# A helical minibinder against the antitoxin HigA

The starting design was an 85-residue minibinder that lay against the bacterial addiction module antidote protein HigA, mainly through its second and fourth helices. Every structure and binding effect described here was computed, not measured.

Target sequence: MNKRKPTHPGEILLEDVIKPLGLTITEAAKDLGISRKTLSEIVNGKSSITPETAVRIALATNTSAESWLNMQIKLDLWTALQDKPRNVIKFPVSA

Starting design: SKIEKALKKVQEAIKNNSPDLFPLLLKLIEVLDGASEEEIKKVYKELLEVVEKQKNKSEEEKKKLFKKINRWFEAYGGDYAPEYQ

On binder helix 2, Phe22 rested against target Val17, Thr61, Thr63 and Trp68, while Leu26 and Glu30 met target Ser67. On helix 4, Lys68, Arg71 and Trp72 converged on target Asp16, and Ala75 and Tyr76 reached target Met71 and Lys74, respectively.

## Around target Asp16 and Arg4

K68Q replaced a helix 4 lysine that formed a salt bridge with target Asp16. Our calculations indicated that it favored complex formation, and it became the baseline. Gln68 hydrogen-bonded to the same aspartate, and binder Asp79 gained contact with target Lys3. With binder Arg71 already pairing with that carboxylate, a neutral donor may have fitted better than another positive charge.

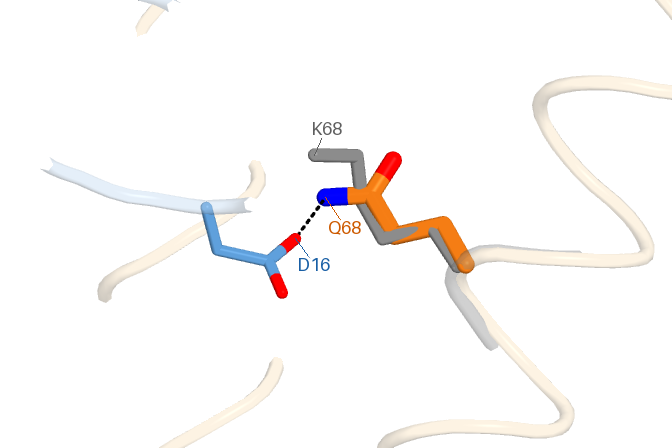
K68Q beside target Asp16, with the old side chain in gray, the new one in orange and the target in blue. Here and below, any dashes link polar atoms that lie close in one sampled model; the text counts only contacts that most of the models share.

E83D shortened a residue in the binder's C-terminal loop that was salt-bridged to target Arg4. The predicted grip was no tighter or looser than before, and the baseline stood. Asp83 found no lasting partner, and binder Arg71 lost contact with target Ile12. The bridge probably contributed little, as is common for exposed ion pairs.

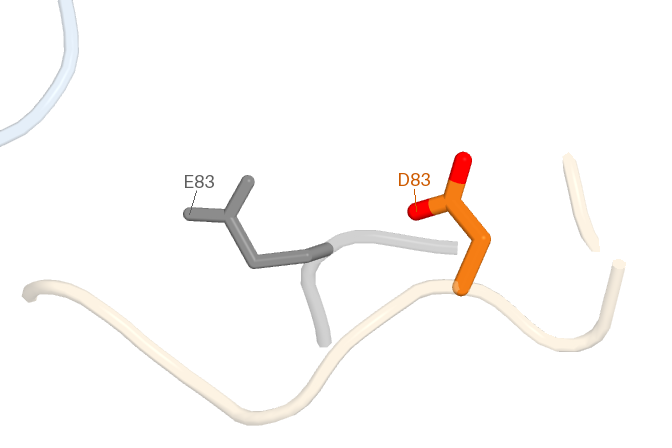
E83D, with the old binder laid onto the new pose and no target residue close enough to draw.

W72D removed a helix 4 tryptophan that lay against target Ile12, Asp16 and Met71 and hydrogen-bonded to the aspartate. Bearing this mutation, the binder was predicted to bind with about unchanged strength, so it was not kept. Asp72 put negative charge near target Asp16, and hydrogen bonds from binder Gln68 and Arg71 disappeared. New packing by binder Phe22 on target Ile12 and Asp16, and by binder Pro23 on target Thr63, may have compensated.

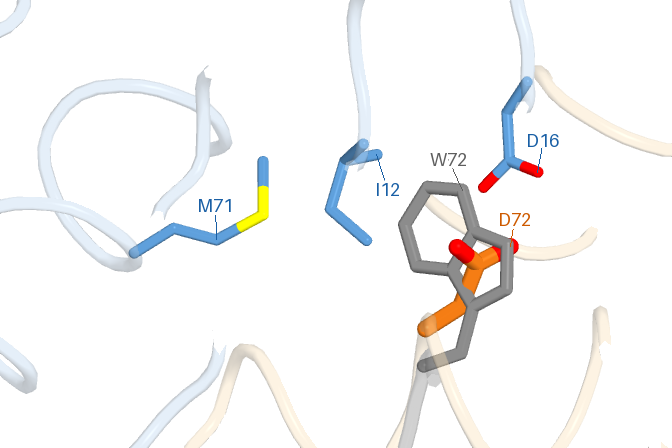
W72D with target Ile12, Asp16 and Met71.

## Across both binding helices

P19K/F22H/E74R changed a loop proline with no stable target contact, the phenylalanine against target Val17, Thr63 and Trp68, and a helix 4 glutamate grazing target Arg4, Pro6 and Thr7. The combination was computed to be neutral toward complex formation and was set aside. His22 kept target Val17 and hydrogen-bonded to the backbone of target Asp16, while Arg74 sat near the like-charged target Arg4. Binder Gln68, Arg71 and Trp72 all lost interactions. The contacts did not explain the even result.

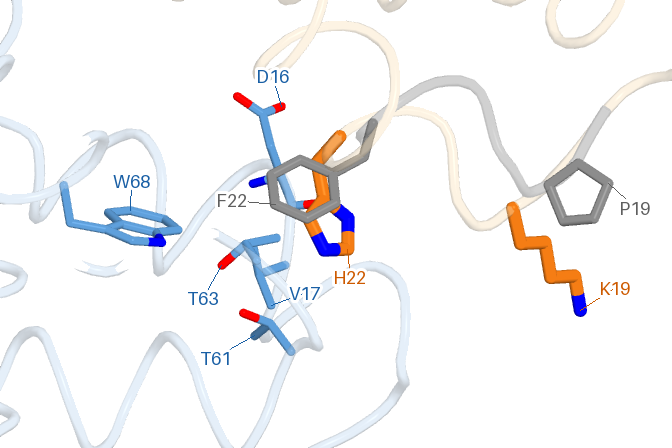
F22H and P19K, with target Asp16, Val17, Thr61, Thr63 and Trp68.

E30N/R71H/Y76G altered the glutamate hydrogen-bonded to target Ser67, the tyrosine against target Lys74, and an arginine with a broad reach. That arginine made a backbone hydrogen bond to target Thr7, lay along Glu11, Ile12 and Glu15, and formed a salt bridge with Asp16. The predicted grip was far looser, and the variant was dropped. It could not be placed reliably on the target, and no single mutation could be blamed.

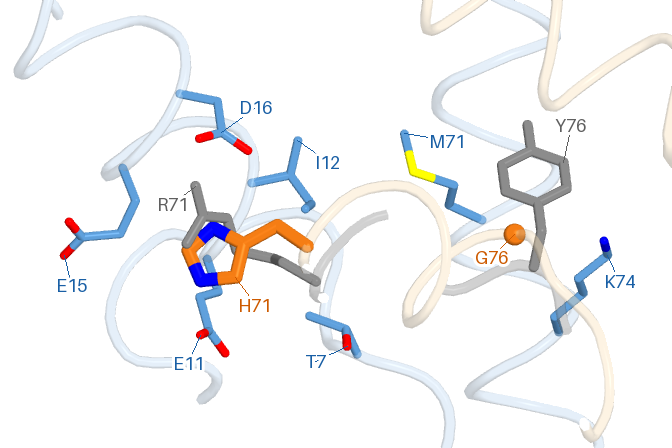
R71H and Y76G, with target Thr7, Glu11, Ile12, Glu15, Asp16, Met71 and Lys74.

## The rim and the binder's loops

D33W replaced a loop aspartate salt-bridged to target Lys74. With tryptophan there, the binder was expected to bind about as strongly, and the baseline stayed. The indole leaned on target Asn70 and Lys74, and binder Phe22 picked up target Asp16. Packing apparently made up for the lost ion pair.

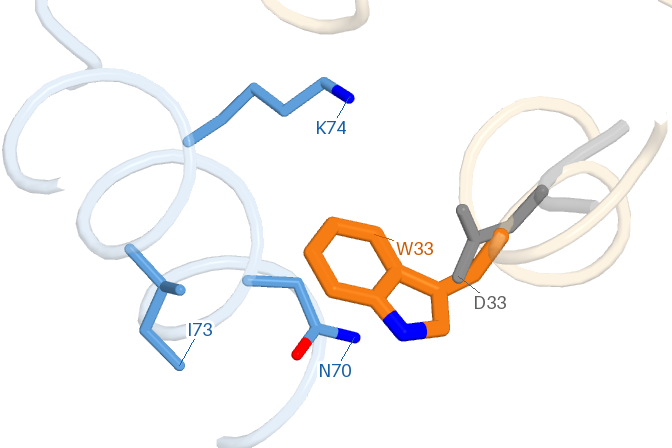
D33W with target Asn70, Ile73 and Lys74.

E74K reversed the charge of the binder glutamate that skimmed target Arg4, Pro6 and Thr7. Our calculations indicated that it favored complex formation, and it joined K68Q in the baseline. The new lysine only brushed the target's N-terminal loop, at Asn2 and from Arg4 to Thr7, so direct contacts did not explain the gain. One possibility was a better long-range charge match with target Glu11, Glu15 and Asp16.

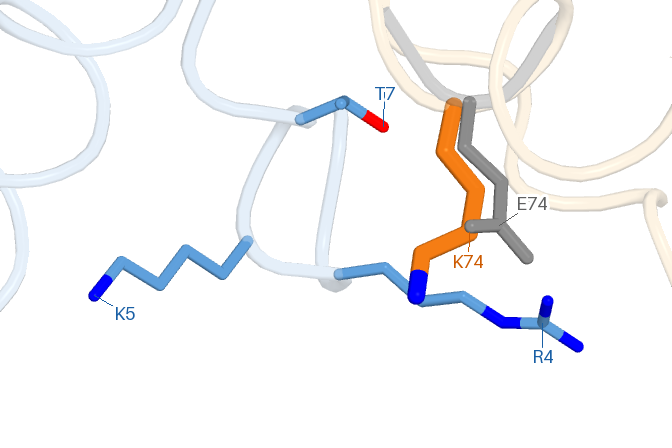
E74K with target Arg4, Lys5 and Thr7.

Y76H/G77F/D79N spanned the end of helix 4 and the following loop. In the baseline, Tyr76 touched target Met71 and Lys74 and hydrogen-bonded to the backbone of target Ser67. Gly77 grazed target Asn2, and Asp79 lay against target Asn2 and Lys3, bonding to the backbone of Lys3 and Arg4. The modelled grip was looser, and the variant was discarded. His76 kept only target Met71, Phe77 found no steady partner, and Asn79 retained packing on target Lys3 and the bond to Arg4. These losses may have outweighed new contacts from binder Ala75 to target Thr7 and binder Glu83 to target Arg4.

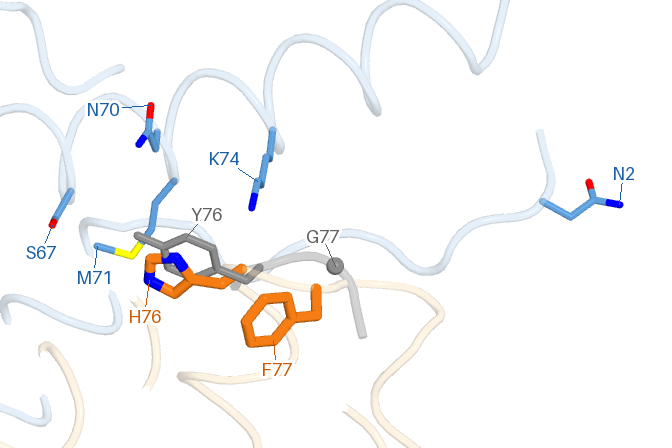
Y76H and G77F, with target Asn2, Ser67, Asn70, Met71 and Lys74.

A81Q enlarged a loop alanine that made a backbone hydrogen bond to target Arg4. Predicted binding strength was about unchanged, and alanine stayed. Gln81 made only glancing contact with that arginine, and binder Gln68 stopped packing against target Asp16. The longer side chain seemed to offer nothing useful here.

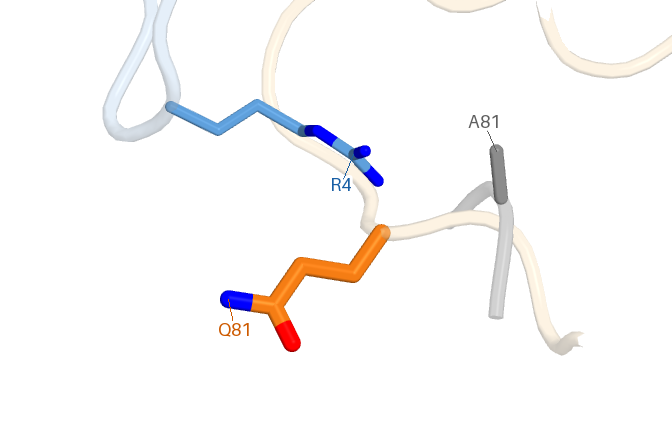
A81Q beside target Arg4.

## The hydrophobic patch and the acidic helix

F22H, now alone, replaced the ring seated against target Val17, Thr63 and Trp68. The calculations indicated that it disfavored complex formation, so phenylalanine remained. His22 touched target Asp16 and Val17 and bonded to the aspartate's backbone, but left target Thr63 and Trp68. Binder Tyr76 also lost its hold on target Ser67 and Met71. A smaller, polar ring probably suited this largely nonpolar patch less well, a cost that the accompanying mutations or the different baseline may have masked in P19K/F22H/E74R.

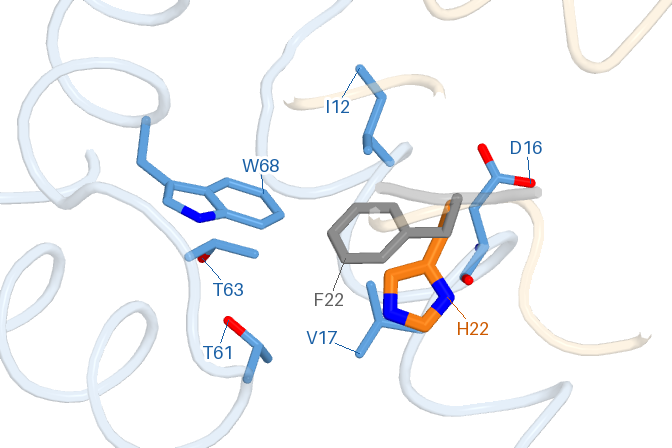
F22H with target Ile12, Asp16, Val17, Thr61, Thr63 and Trp68.

R71L exchanged the arginine that ran from target Thr7 past Glu11, Ile12 and Glu15 to its salt bridge with Asp16. The predicted grip was far looser, and the mutation was rejected. No dependable bound arrangement emerged. Leucine lacks both the reach and the charge that this acidic stretch appeared to need, which suggested that R71H had contributed to the earlier E30N/R71H/Y76G result.

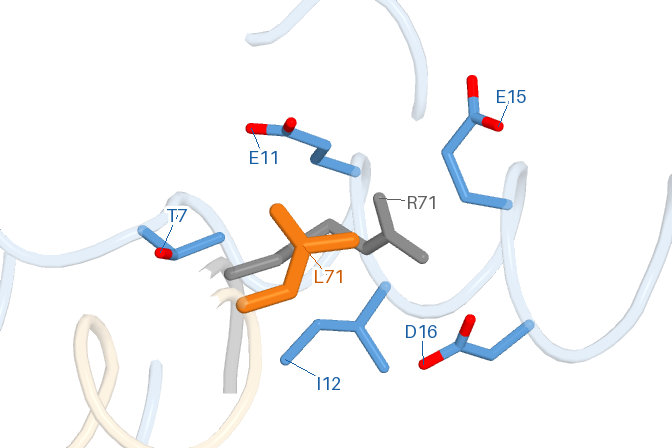
R71L with target Thr7, Glu11, Ile12, Glu15 and Asp16.

L26I/W72R/G77H changed the leucine on target Thr63 and Ser67, the tryptophan on target Ile12 and Asp16, and the glycine near target Asn2. Bearing these mutations, the binder was predicted to bind far less strongly, and the baseline held. Its placement was too uncertain to read contacts from. A β-branched isoleucine might have fitted poorly in helix 2, but the mutations' effects could not be separated.

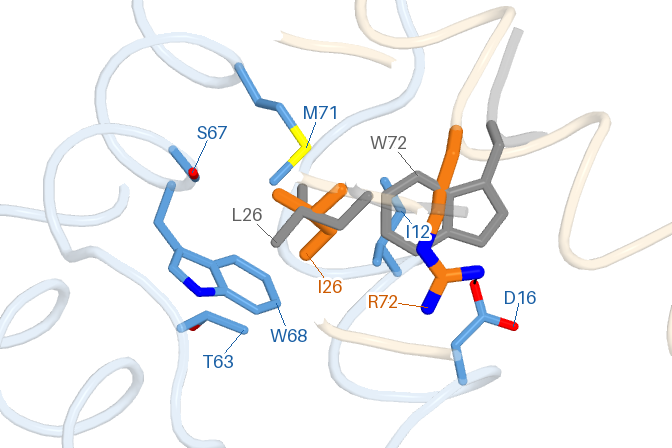
W72R and L26I, with target Ile12, Asp16, Thr63, Ser67, Trp68 and Met71.

## Helix 4 and its neighbors

Y76L replaced the tyrosine that rested on target Met71 and Lys74 and bonded to the backbone of target Ser67. Our calculations indicated that it strongly favored complex formation, and it entered the baseline. Leu76 scarcely reached target Lys74, so the contacts did not account for the gain. Leucine's high helix propensity may have steadied the end of helix 4. Glycine and histidine, tried here only in combinations, are poorer helix formers.

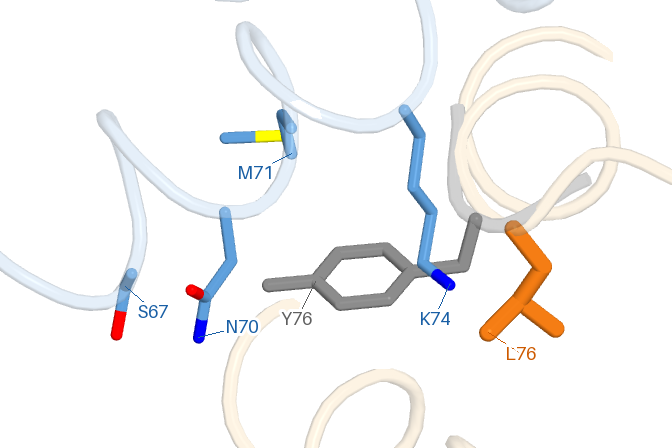
Y76L with target Ser67, Asn70, Met71 and Lys74.

E30D/D33Y/R71H altered the binder's hydrogen-bond partner for target Ser67 and its salt-bridge partners for target Lys74 and Asp16, respectively. The computed grip was far looser, and the variant was not carried forward. It had no trustworthy position on the target. Losing binder Arg71 was a plausible cause given R71L, although the other mutations could have contributed.

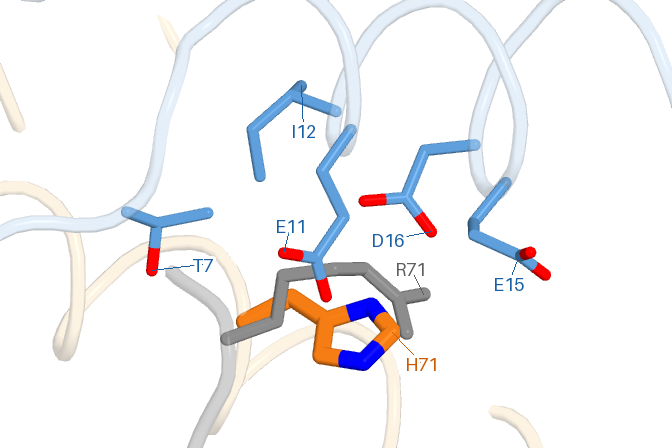
R71H with target Thr7, Glu11, Ile12, Glu15 and Asp16.

L26M/W72K/E83D changed the leucine against target Thr63 and Ser67, the tryptophan against target Ile12 and Asp16, and the glutamate paired with target Arg4. With these mutations the binder was predicted to bind more strongly, and all were kept. Met26 reached target Thr63, Trp68 and Met71, Lys72 lay on target Ile12 and formed a salt bridge with Asp16, and Asp83 had no steady contact. Binder Phe22 gained target Ile12 and Asp16, and binder Ile29 gained target Met71, while binder Gln68 lost its hydrogen bond and Arg71 its contact with target Ile12. E83D alone had been neutral, so flexible methionine packing, the new ion pair or both probably supplied the gain.

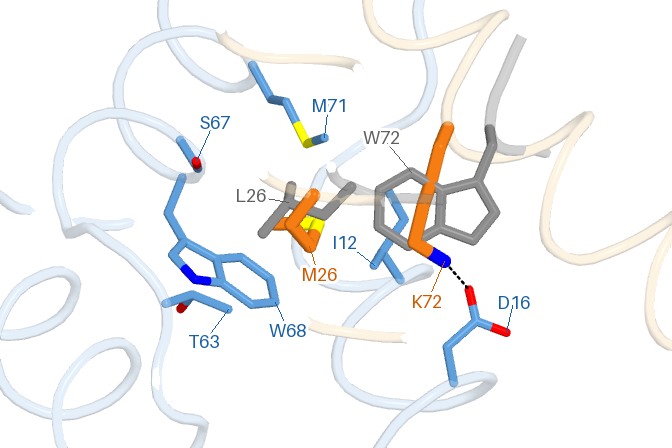
L26M and W72K, with target Ile12, Asp16, Thr63, Ser67, Trp68 and Met71.

G77H added a side chain to the loop glycine that brushed target Asn2 and Pro6. It was calculated to be neutral toward complex formation and was left out. His77 rested on target Lys3, and binder Lys74 traded packing on target Arg4 for a backbone-to-backbone hydrogen bond with target Thr7. These peripheral changes seemed to cancel.

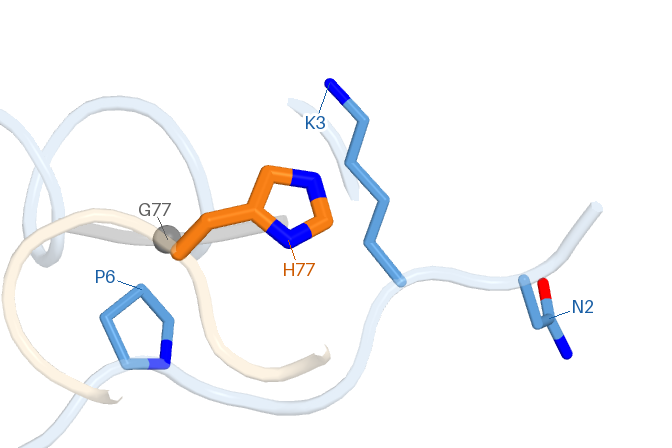
G77H with target Asn2, Lys3 and Pro6.

## The whole interface

The best design carried L26M/K68Q/W72K/E74K/Y76L/E83D. It was predicted to bind far better than the start, with a confidently modelled interface.

Final design: SKIEKALKKVQEAIKNNSPDLFPLLMKLIEVLDGASEEEIKKVYKELLEVVEKQKNKSEEEKKKLFKQINRKFKALGGDYAPDYQ

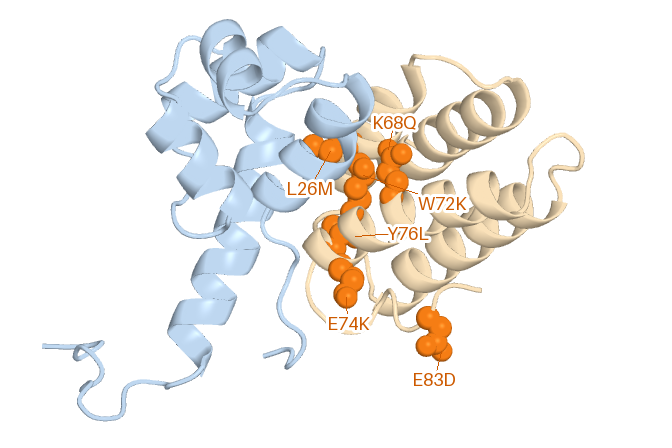
The final complex, with the target in pale blue, the binder in pale orange and side chains that differ from the start as orange spheres.

Against HigA, the predictions favored nonpolar packing beside a positively charged anchor. On binder helix 2, that meant phenylalanine at 22 over target Ile12, Val17, Thr63 and Trp68, with Met26 and Ile29 covering target Met71 and Glu30 hydrogen-bonding to target Ser64 and Ser67. On helix 4, it meant arginine at 71 reaching target Asp16, supported by neutral glutamine at 68 and lysine at 72, although Met26 and Lys72 were only tested together. Leucine at binder position 76 and lysine at 74 were favored despite little direct contact.

The predictions argued most strongly against replacing binder Arg71, and also against histidine at 22. Larger side chains at loop positions 33, 77 and 81 brought no predicted benefit, even when they added contacts.